# Designing a minibinder against a Flavobacterium hemerythrin domain-containing protein

The starting design is an 84-residue helical minibinder, set against a hemerythrin domain-containing protein from Flavobacterium. All structures and outcomes here are computed, and none comes from an experiment.

Target: MSESLPIKRAKELQSITVHHHNGLLLSRKIRIGFNKKIEPKRIKKYVDWYYENQIVPHLQLEEELLFPILGNQNELIKRALTDHRRLRRLFKKSEQIEKTLVQIEEEIESHIRFEEHTLYAEIQKFASVEQLTEIEEAHSKMAFIENEEDQFWN

Starting design: MSEAERLLERTVKGIKKLAKELGLEIPSEELEEMAEYAKKLVKEYLKLGFDEEEIIELALFFSFLPFGYSVNEEVEEQIKKIVQ

Modelled complex:
């Protein structure tokens, strides 16, 4: 009997996939930087830009518009909020840069997969049309514009 | 056959194999849309300089999400097998 079949994702939540896609690309860019032996401080400079311009707004959108759909007592939301606090702490570290980059690379990928695997499917079950519309409108104001200053992965 | 054409072919075959291994009965029109989306991803990843295995892994991962198929642990395991 087939039990783990994926569910259809609401159109309004599919637009957030761009942020998750770019977050997984960040993980790969860090890995490529290590493989090319790029100076960790160069990698960290890009990661700092990515945090301020992409991660902070994305985490805030999720915390303000998505997570309340299930509420703070939901175990998946508790995990997601714990992950968000951990990620913010890692991105803000300016010490042990190489170790921190390895942790960011691994933990952002793990967190994105948790959200894509489990959390968004659950949120979708309870989201109202009005909530989904609000999410789509908020997300439409966010655009990914790649930093062209130092693309060390190229 | 160029590197890009080979990667595109591997990725399209990977989508079909993944759907089969997961027991998904995906309409042929939807499979075609997934394949076209995956081709766009492969081209993007090539421009970013990713290696072949990472390109295929990410293209398989993200070709299912816009069509509403979540990626769980079983899906990820199958993706790894297809990439190897």
């Amino acid at each position: 009997m087939s039990e783990s079949l994926p569910i259809k994702r609401a159109k309004e939540l599919q637009s957030i996939t761009v942020h998750h896609h770019n977050g997984l690309l960040l993980s790969r860019k860090i890995r490529i930087g290590f493989n090319k032996k790029i100076e960790p401080k160069r990698i960290k400079k890009y990661v700092d830009w990515y945090y301020e311009n992409q991660i902070v707004p994305h985490l805030q959108l999720e915390e303000e518009l998505l997570f309340p759909i299930l509420g703070n007592q939901n175990e998946l939301i508790k995990r997601a909020l714990t992950d968000h606090r951990r990620l913010r702490r890692l991105f803000k570290k300016s010490e042990q840069i190489e170790k921190t980059l390895v942790q960011i690379e691994e933990e952002i990928e793990s967190h994105i997969r948790f959200e894509e695997h489990t959390l968004y499917a659950e949120i979708q079950k309870f989201a109202s049309v009005e909530q989904l519309t609000e999410i789509e409108e908020a997300h439409s104001k966010m655009a990914f514009i790649e930093n062209e200053e130092d693309q060390f992965w190229n | 056959m160029s590197e890009a054409e080979r990667l595109l072919e591997r990725t399209v075959k990977g989508i079909k194999k993944l759907a089969k291994e997961l027991g998904l009965e995906i309409p042929s029109e939807e499979l075609e849309e997934m394949a076209e989306y995956a081709k766009k991803l492969v081209k993007e990843y090539l421009k970013l300089g990713f290696d072949e295995e990472e390109i295929i892994e990410l293209a398989l991962f993200f070709s299912f999400l816009p069509f509403g198929y979540s990626v769980n642990e079983e899906v990820e395991e199958q993706i790894k097998k297809i990439v190897q």

The binder's helix 3 lies across the target's helices, with Phe62 against target Thr17, His20, His21 and Leu24. Binder Tyr45, Leu48 and Phe50 gather around target Leu25. Binder Glu54 forms a salt bridge with target Arg31, while binder Glu57 and Glu76 pair with target Arg113.

Each mutant is made from, and compared with, the best design so far, called the parent. All substitutions are in the binder.

## 1. Leu48Ile and Pro66Tyr

Do Leu48Ile and Pro66Tyr confer improved recognition of the target?

Prediction: Yes, recognition improves, and this mutant becomes the parent. In helix 2, Leu48 rests on target Leu25, while Ile48 also reaches Lys29 and Trp153. In helix 3, Pro66 only grazes target Gln14, whereas Tyr66 forms a backbone hydrogen bond to it. Either substitution could account for the gain.

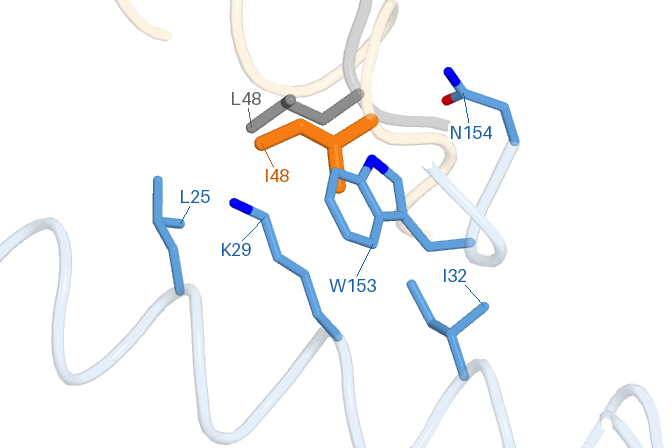
Leu48Ile near target Leu25, Lys29 and Trp153, with the old side chain gray, the new one orange and target residues blue. These views use one predicted model apiece and draw its polar contacts as dashes; the text goes by what most predictions agree on, which may be fewer bonds.

## 2. Glu54Asp

Is Glu54Asp likely to strengthen binding?

Prediction: Yes, likely, so Asp54 is carried forward. Both acids at this helix 3 position form salt bridges with target Arg28 and Arg31, so the local contacts do not explain the gain. Elsewhere, binder Glu57 regains its bridge to target Arg113 and binder Phe61 meets target Glu116, while binder Ile48 leaves target Leu25.

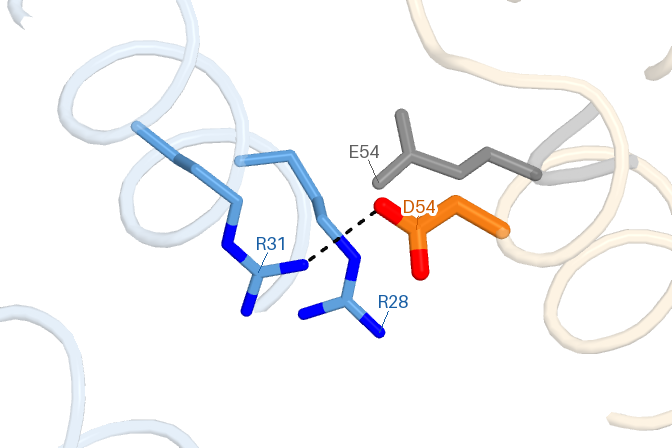
Glu54Asp beside target Arg28 and Arg31.

## 3. Ile48Thr and Glu73Gln

Do Ile48Thr and Glu73Gln help or hurt?

Prediction: They hurt badly, and the parent stays. Ile48 lies against target Lys29 and Trp153, but the smaller, polar Thr48 only brushes Trp153 and Asn154, despite a new backbone hydrogen bond from binder Gly49 to Trp153. Position 73, in helix 4, skims target His117 either way. Lost packing at 48 is plausible as the cause, but is not isolated.

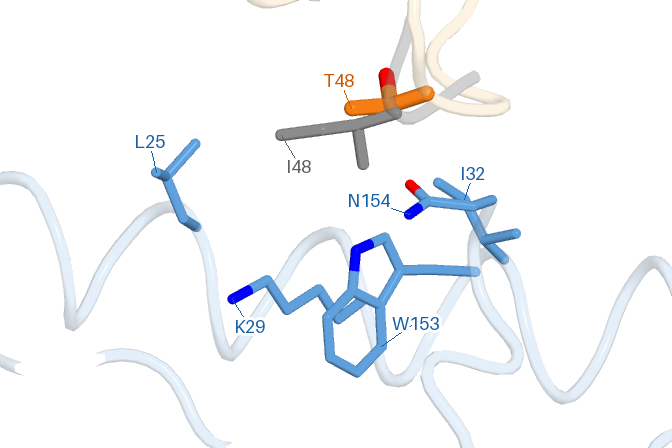
Ile48Thr near target Lys29, Trp153 and Asn154.

## 4. Tyr45Val and Glu76Asp

Do Tyr45Val and Glu76Asp affect how the binder binds the target?

Prediction: They seem to: binding weakens sharply, and neither is kept. In the parent, Tyr45 in helix 2 hydrogen-bonds to target His21 and touches Leu25, while Glu76 in helix 4 pairs with target Arg113. The mutant cannot be placed reliably on the target, leaving no new contacts to interpret.

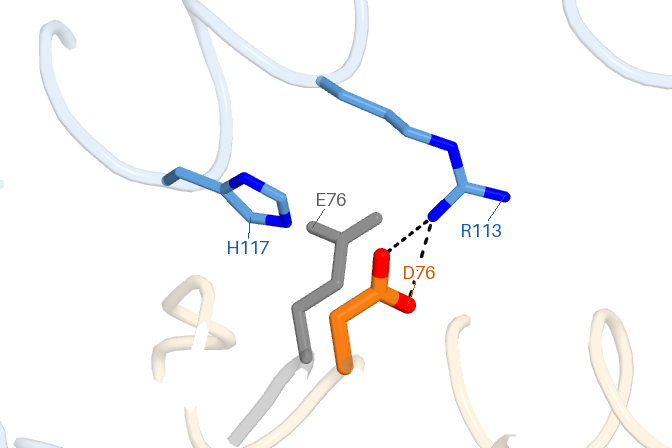
Glu76Asp with target Arg113 and His117.

## 5. Glu32Lys and Ile48Glu

Do Glu32Lys and Ile48Glu confer improved recognition of the target?

Prediction: No, recognition worsens, and the parent stays. Binder position 32, in helix 2, makes no lasting target contact either way. Glu48 touches and hydrogen-bonds to target Trp153 but gives up Lys29, and binder Phe61 loses target Glu116. A charged group may suit this patch poorly, though Lys32 could contribute.

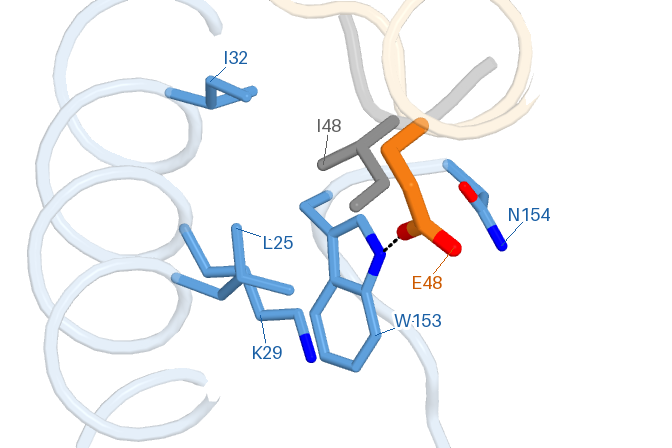
Ile48Glu near target Lys29 and Trp153.

## 6. Glu76Asp

Is Glu76Asp alone likely to strengthen binding?

Prediction: No, it is probably neutral, and it is not kept. The shorter acid preserves the salt bridge to target Arg113 and adds contact and a hydrogen bond with His117. This points to Tyr45Val, or the combination, as the trouble in mutant 4.

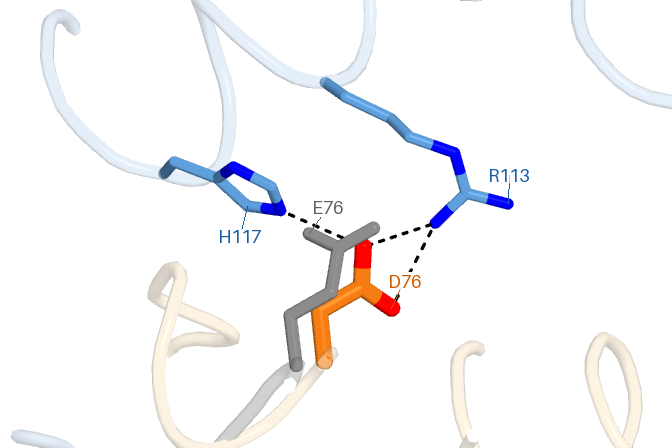
Glu76Asp beside target Arg113 and His117.

## 7. Ile48Trp

Does Ile48Trp help or hurt?

Prediction: It hurts, so Ile48 stays. Trp48 keeps target Lys29 and Trp153 and adds Leu25, but binder Phe61 loses target Glu116. The bulky ring may shift the binder's seating enough to offset the extra contact.

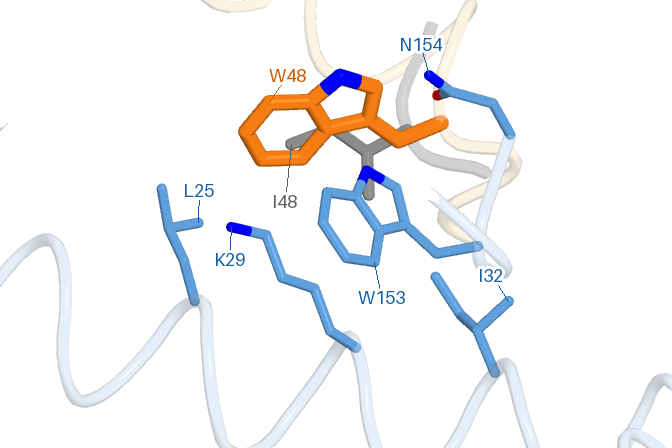
Ile48Trp near target Leu25, Lys29 and Trp153.

## 8. Phe62Asn

Does Phe62Asn affect how the binder binds the target?

Prediction: It seems to: binding weakens, and the parent stays. Phe62 in helix 3 covers target Thr17, His20, His21 and Leu24, whereas Asn62 reaches only His21. The bridge from binder Asp54 to target Arg31 also goes, as does binder Phe61's contact with target Glu116. A polar amide probably fits poorly in this sheltered spot.

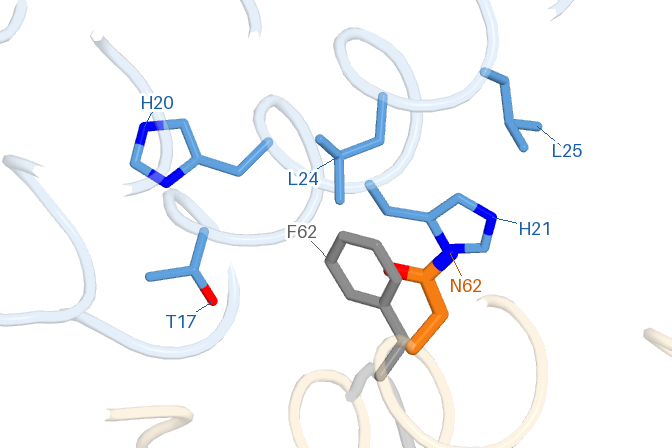
Phe62Asn among target Thr17, His20, His21 and Leu24.

## 9. Ile48Val and Phe61Met

Do Ile48Val and Phe61Met confer improved recognition of the target?

Prediction: No, recognition worsens greatly, and both are dropped. Val48 holds target Trp153 but loses Lys29. In helix 3, Phe61 presses against target Leu24 and Glu116, while Met61 only grazes Leu24 and Arg113. Packing thins at both sites, so either may be responsible.

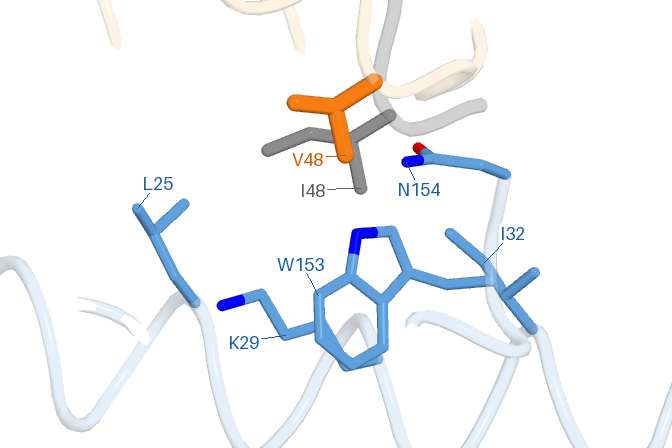
Ile48Val near target Lys29 and Trp153.

## 10. Phe62Met

Is Phe62Met likely to strengthen binding?

Prediction: No, it is probably neutral, and Phe62 stays. Like Asn62, Met62 retains only target His21 from the ring's contacts, yet it carries no clear penalty. This suggests that nonpolar character matters more here than the breadth of contact.

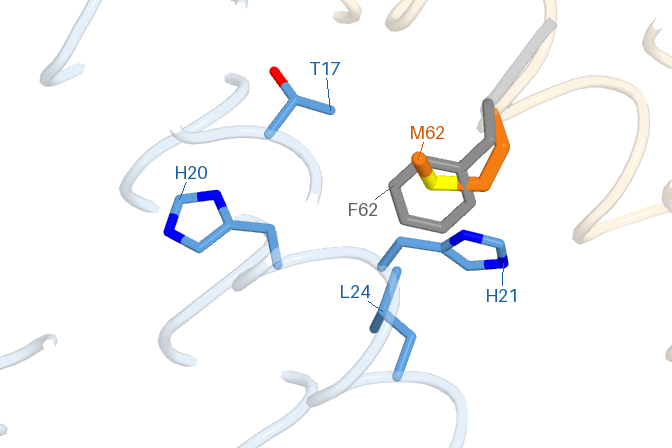
Phe62Met among target Thr17, His20, His21 and Leu24.

## 11. Glu76Tyr

Does Glu76Tyr help or hurt?

Prediction: It hurts, and the parent stays. Tyr76 still lies against target Arg113 and hydrogen-bonds to it, but the salt bridge is gone. Since aspartate is tolerated, the negative charge appears to be what counts.

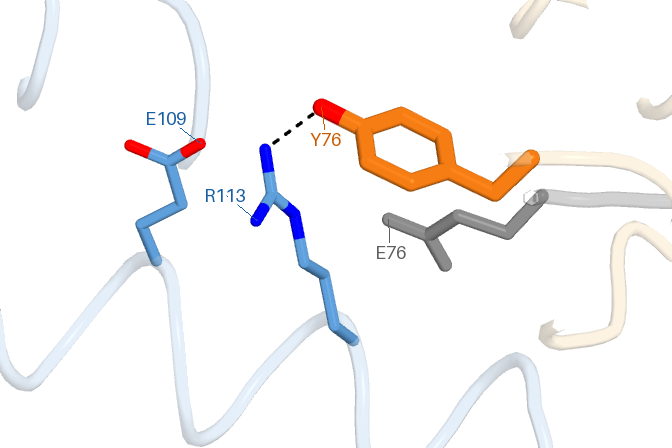
Glu76Tyr near target Glu109 and Arg113.

## 12. Phe50Tyr and Val71His

Do Phe50Tyr and Val71His affect how the binder binds the target?

Prediction: They seem to: binding weakens sharply, and neither is kept. Both sit in binder loops, Phe50 against target Leu25, Arg28 and Ile32, and Val71 just within reach of target Glu116 and His117. Each substitution adds polarity, but no dependable arrangement of the complex emerges, so the cause is unresolved.

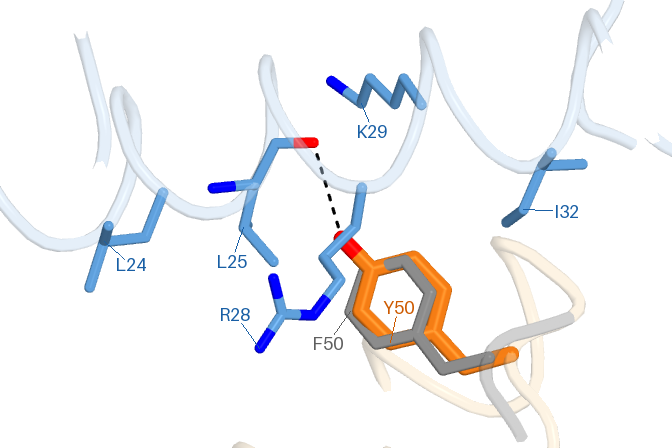
Phe50Tyr with target Leu25, Arg28 and Ile32.

## 13. Glu30Pro and Leu65Met

Do Glu30Pro and Leu65Met confer improved recognition of the target?

Prediction: No, recognition worsens, and the parent stays. Pro30 removes a salt bridge to target Lys8 and may disturb binder helix 2. In helix 3, Met65 keeps target Glu116 but loses Thr17. Binder Phe67 also loses its backbone hydrogen bond to target Lys8, although binder Tyr69 gains target Pro6. The two substitutions' effects cannot be separated.

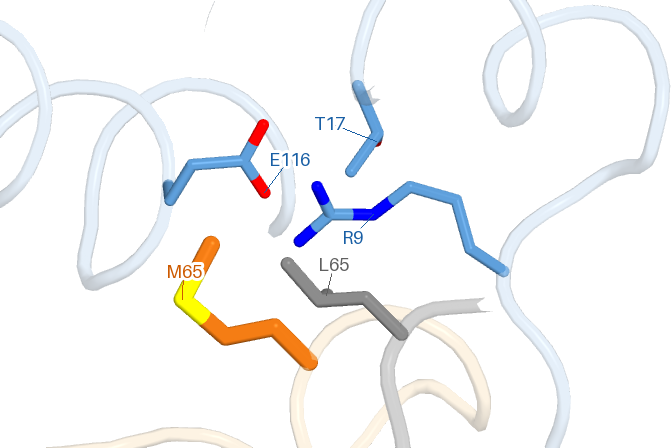
Leu65Met near target Arg9, Thr17 and Glu116.

## 14. Phe50Met and Tyr66Phe

Are Phe50Met and Tyr66Phe likely to strengthen binding?

Prediction: Yes, likely by a wide margin, and this mutant becomes the parent. Phe66 keeps the backbone hydrogen bond to target Gln14 and now settles against Thr17, Val18 and His21. Met50 retains only target Arg28, while binder Ile48 takes over target Leu25 and Ile32. Losing the hydroxyl may let ring 66 nestle closer, and flexible Met50 may make room for Ile48, but neither is tested alone.

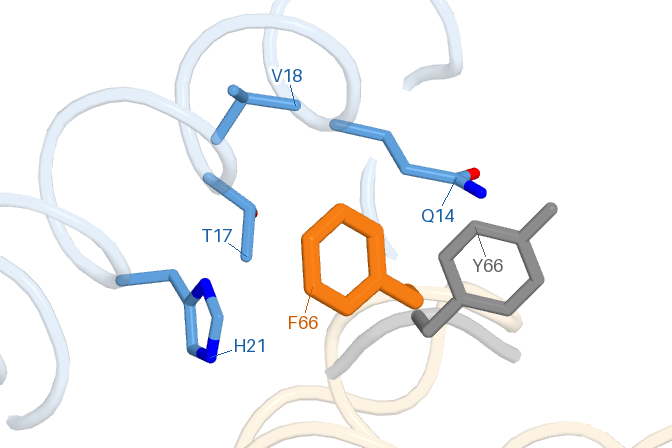
Tyr66Phe near target Gln14, Thr17, Val18 and His21.

## 15. Tyr45Ala

Does Tyr45Ala help or hurt?

Prediction: It helps, and Ala45 is carried forward. Alanine gives up tyrosine's contacts with target His21 and Leu25, which binder Leu41 and Glu44 respectively pick up. Helix 3 contacts shift too, with binder Leu58 moving from target Arg28 to Leu24. A small residue may let helix 2 sit closer. Valine, in mutant 4, is branched and less suited to helices, though it was tested in a different background.

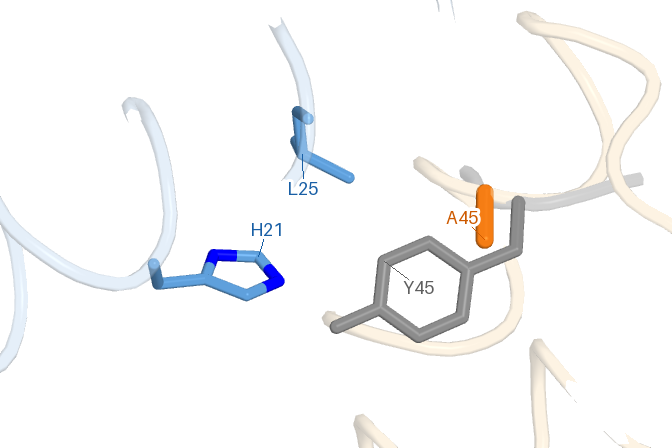
Tyr45Ala near target His21 and Leu25.

## 16. Phe64Met and Glu76Asp

Do Phe64Met and Glu76Asp affect how the binder binds the target?

Prediction: They don't appear to, and the parent stays. Binder position 64, in helix 3, has no persistent target contact either way. Asp76 keeps target Arg113 and His117, adding a hydrogen bond to the latter. Binder Lys80, however, comes near the like-charged target Arg113, which may offset any benefit.

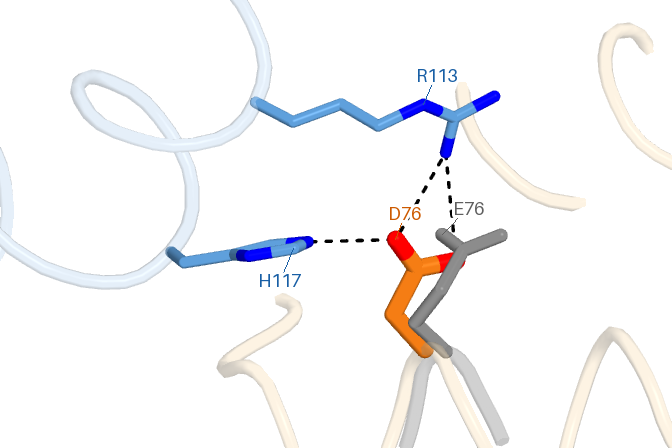
Glu76Asp next to target Arg113 and His117.

## The best design

Mutant 15 is the best overall, carrying Tyr45Ala, Leu48Ile, Phe50Met, Glu54Asp and Pro66Phe. It is predicted to bind far better than the starting design, with a confidently modelled interface.

Final design: MSEAERLLERTVKGIKKLAKELGLEIPSEELEEMAEYAKKLVKEALKIGMDEEDIIELALFFSFLFFGYSVNEEVEEQIKKIVQ

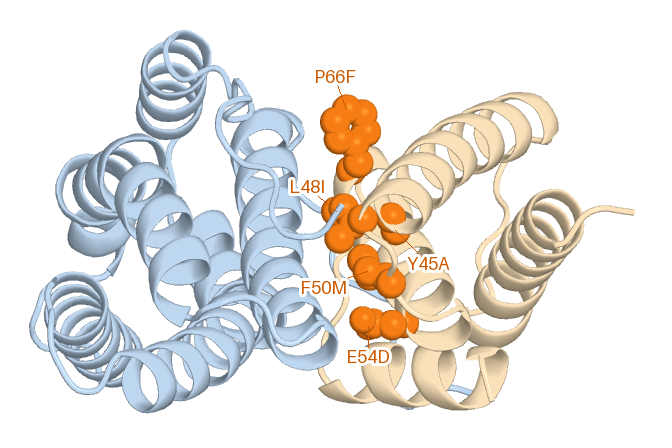
The final complex, with the target pale blue, the binder pale orange and side chains that differ from the start as orange spheres.

## What this target wants from a binder

The predictions favor a nonpolar helix 3 face: phenylalanine or methionine at binder position 62 near target His21, phenylalanine at 66 against target Gln14 and Val18, and the retained Phe61 and Leu65 by target Glu116. At binder position 48 they favor isoleucine against target Leu25, Lys29 and Trp153, with a small alanine at 45 and methionine at 50. The support for Met50 and Phe66 is shared between them.

Around this core, the predictions favor acids facing the target's arginines: binder Asp54 at Arg28, and glutamate or aspartate at 76 joining binder Glu57 at Arg113.

They argue against asparagine at 62, tryptophan at 48 and tyrosine in place of the acid at 76. Smaller or polar residues at 48, valine at 45, proline at 30, methionine at 61 or 65, tyrosine at 50 and histidine at 71 also warrant caution, though each is predicted to weaken binding only as part of a pair.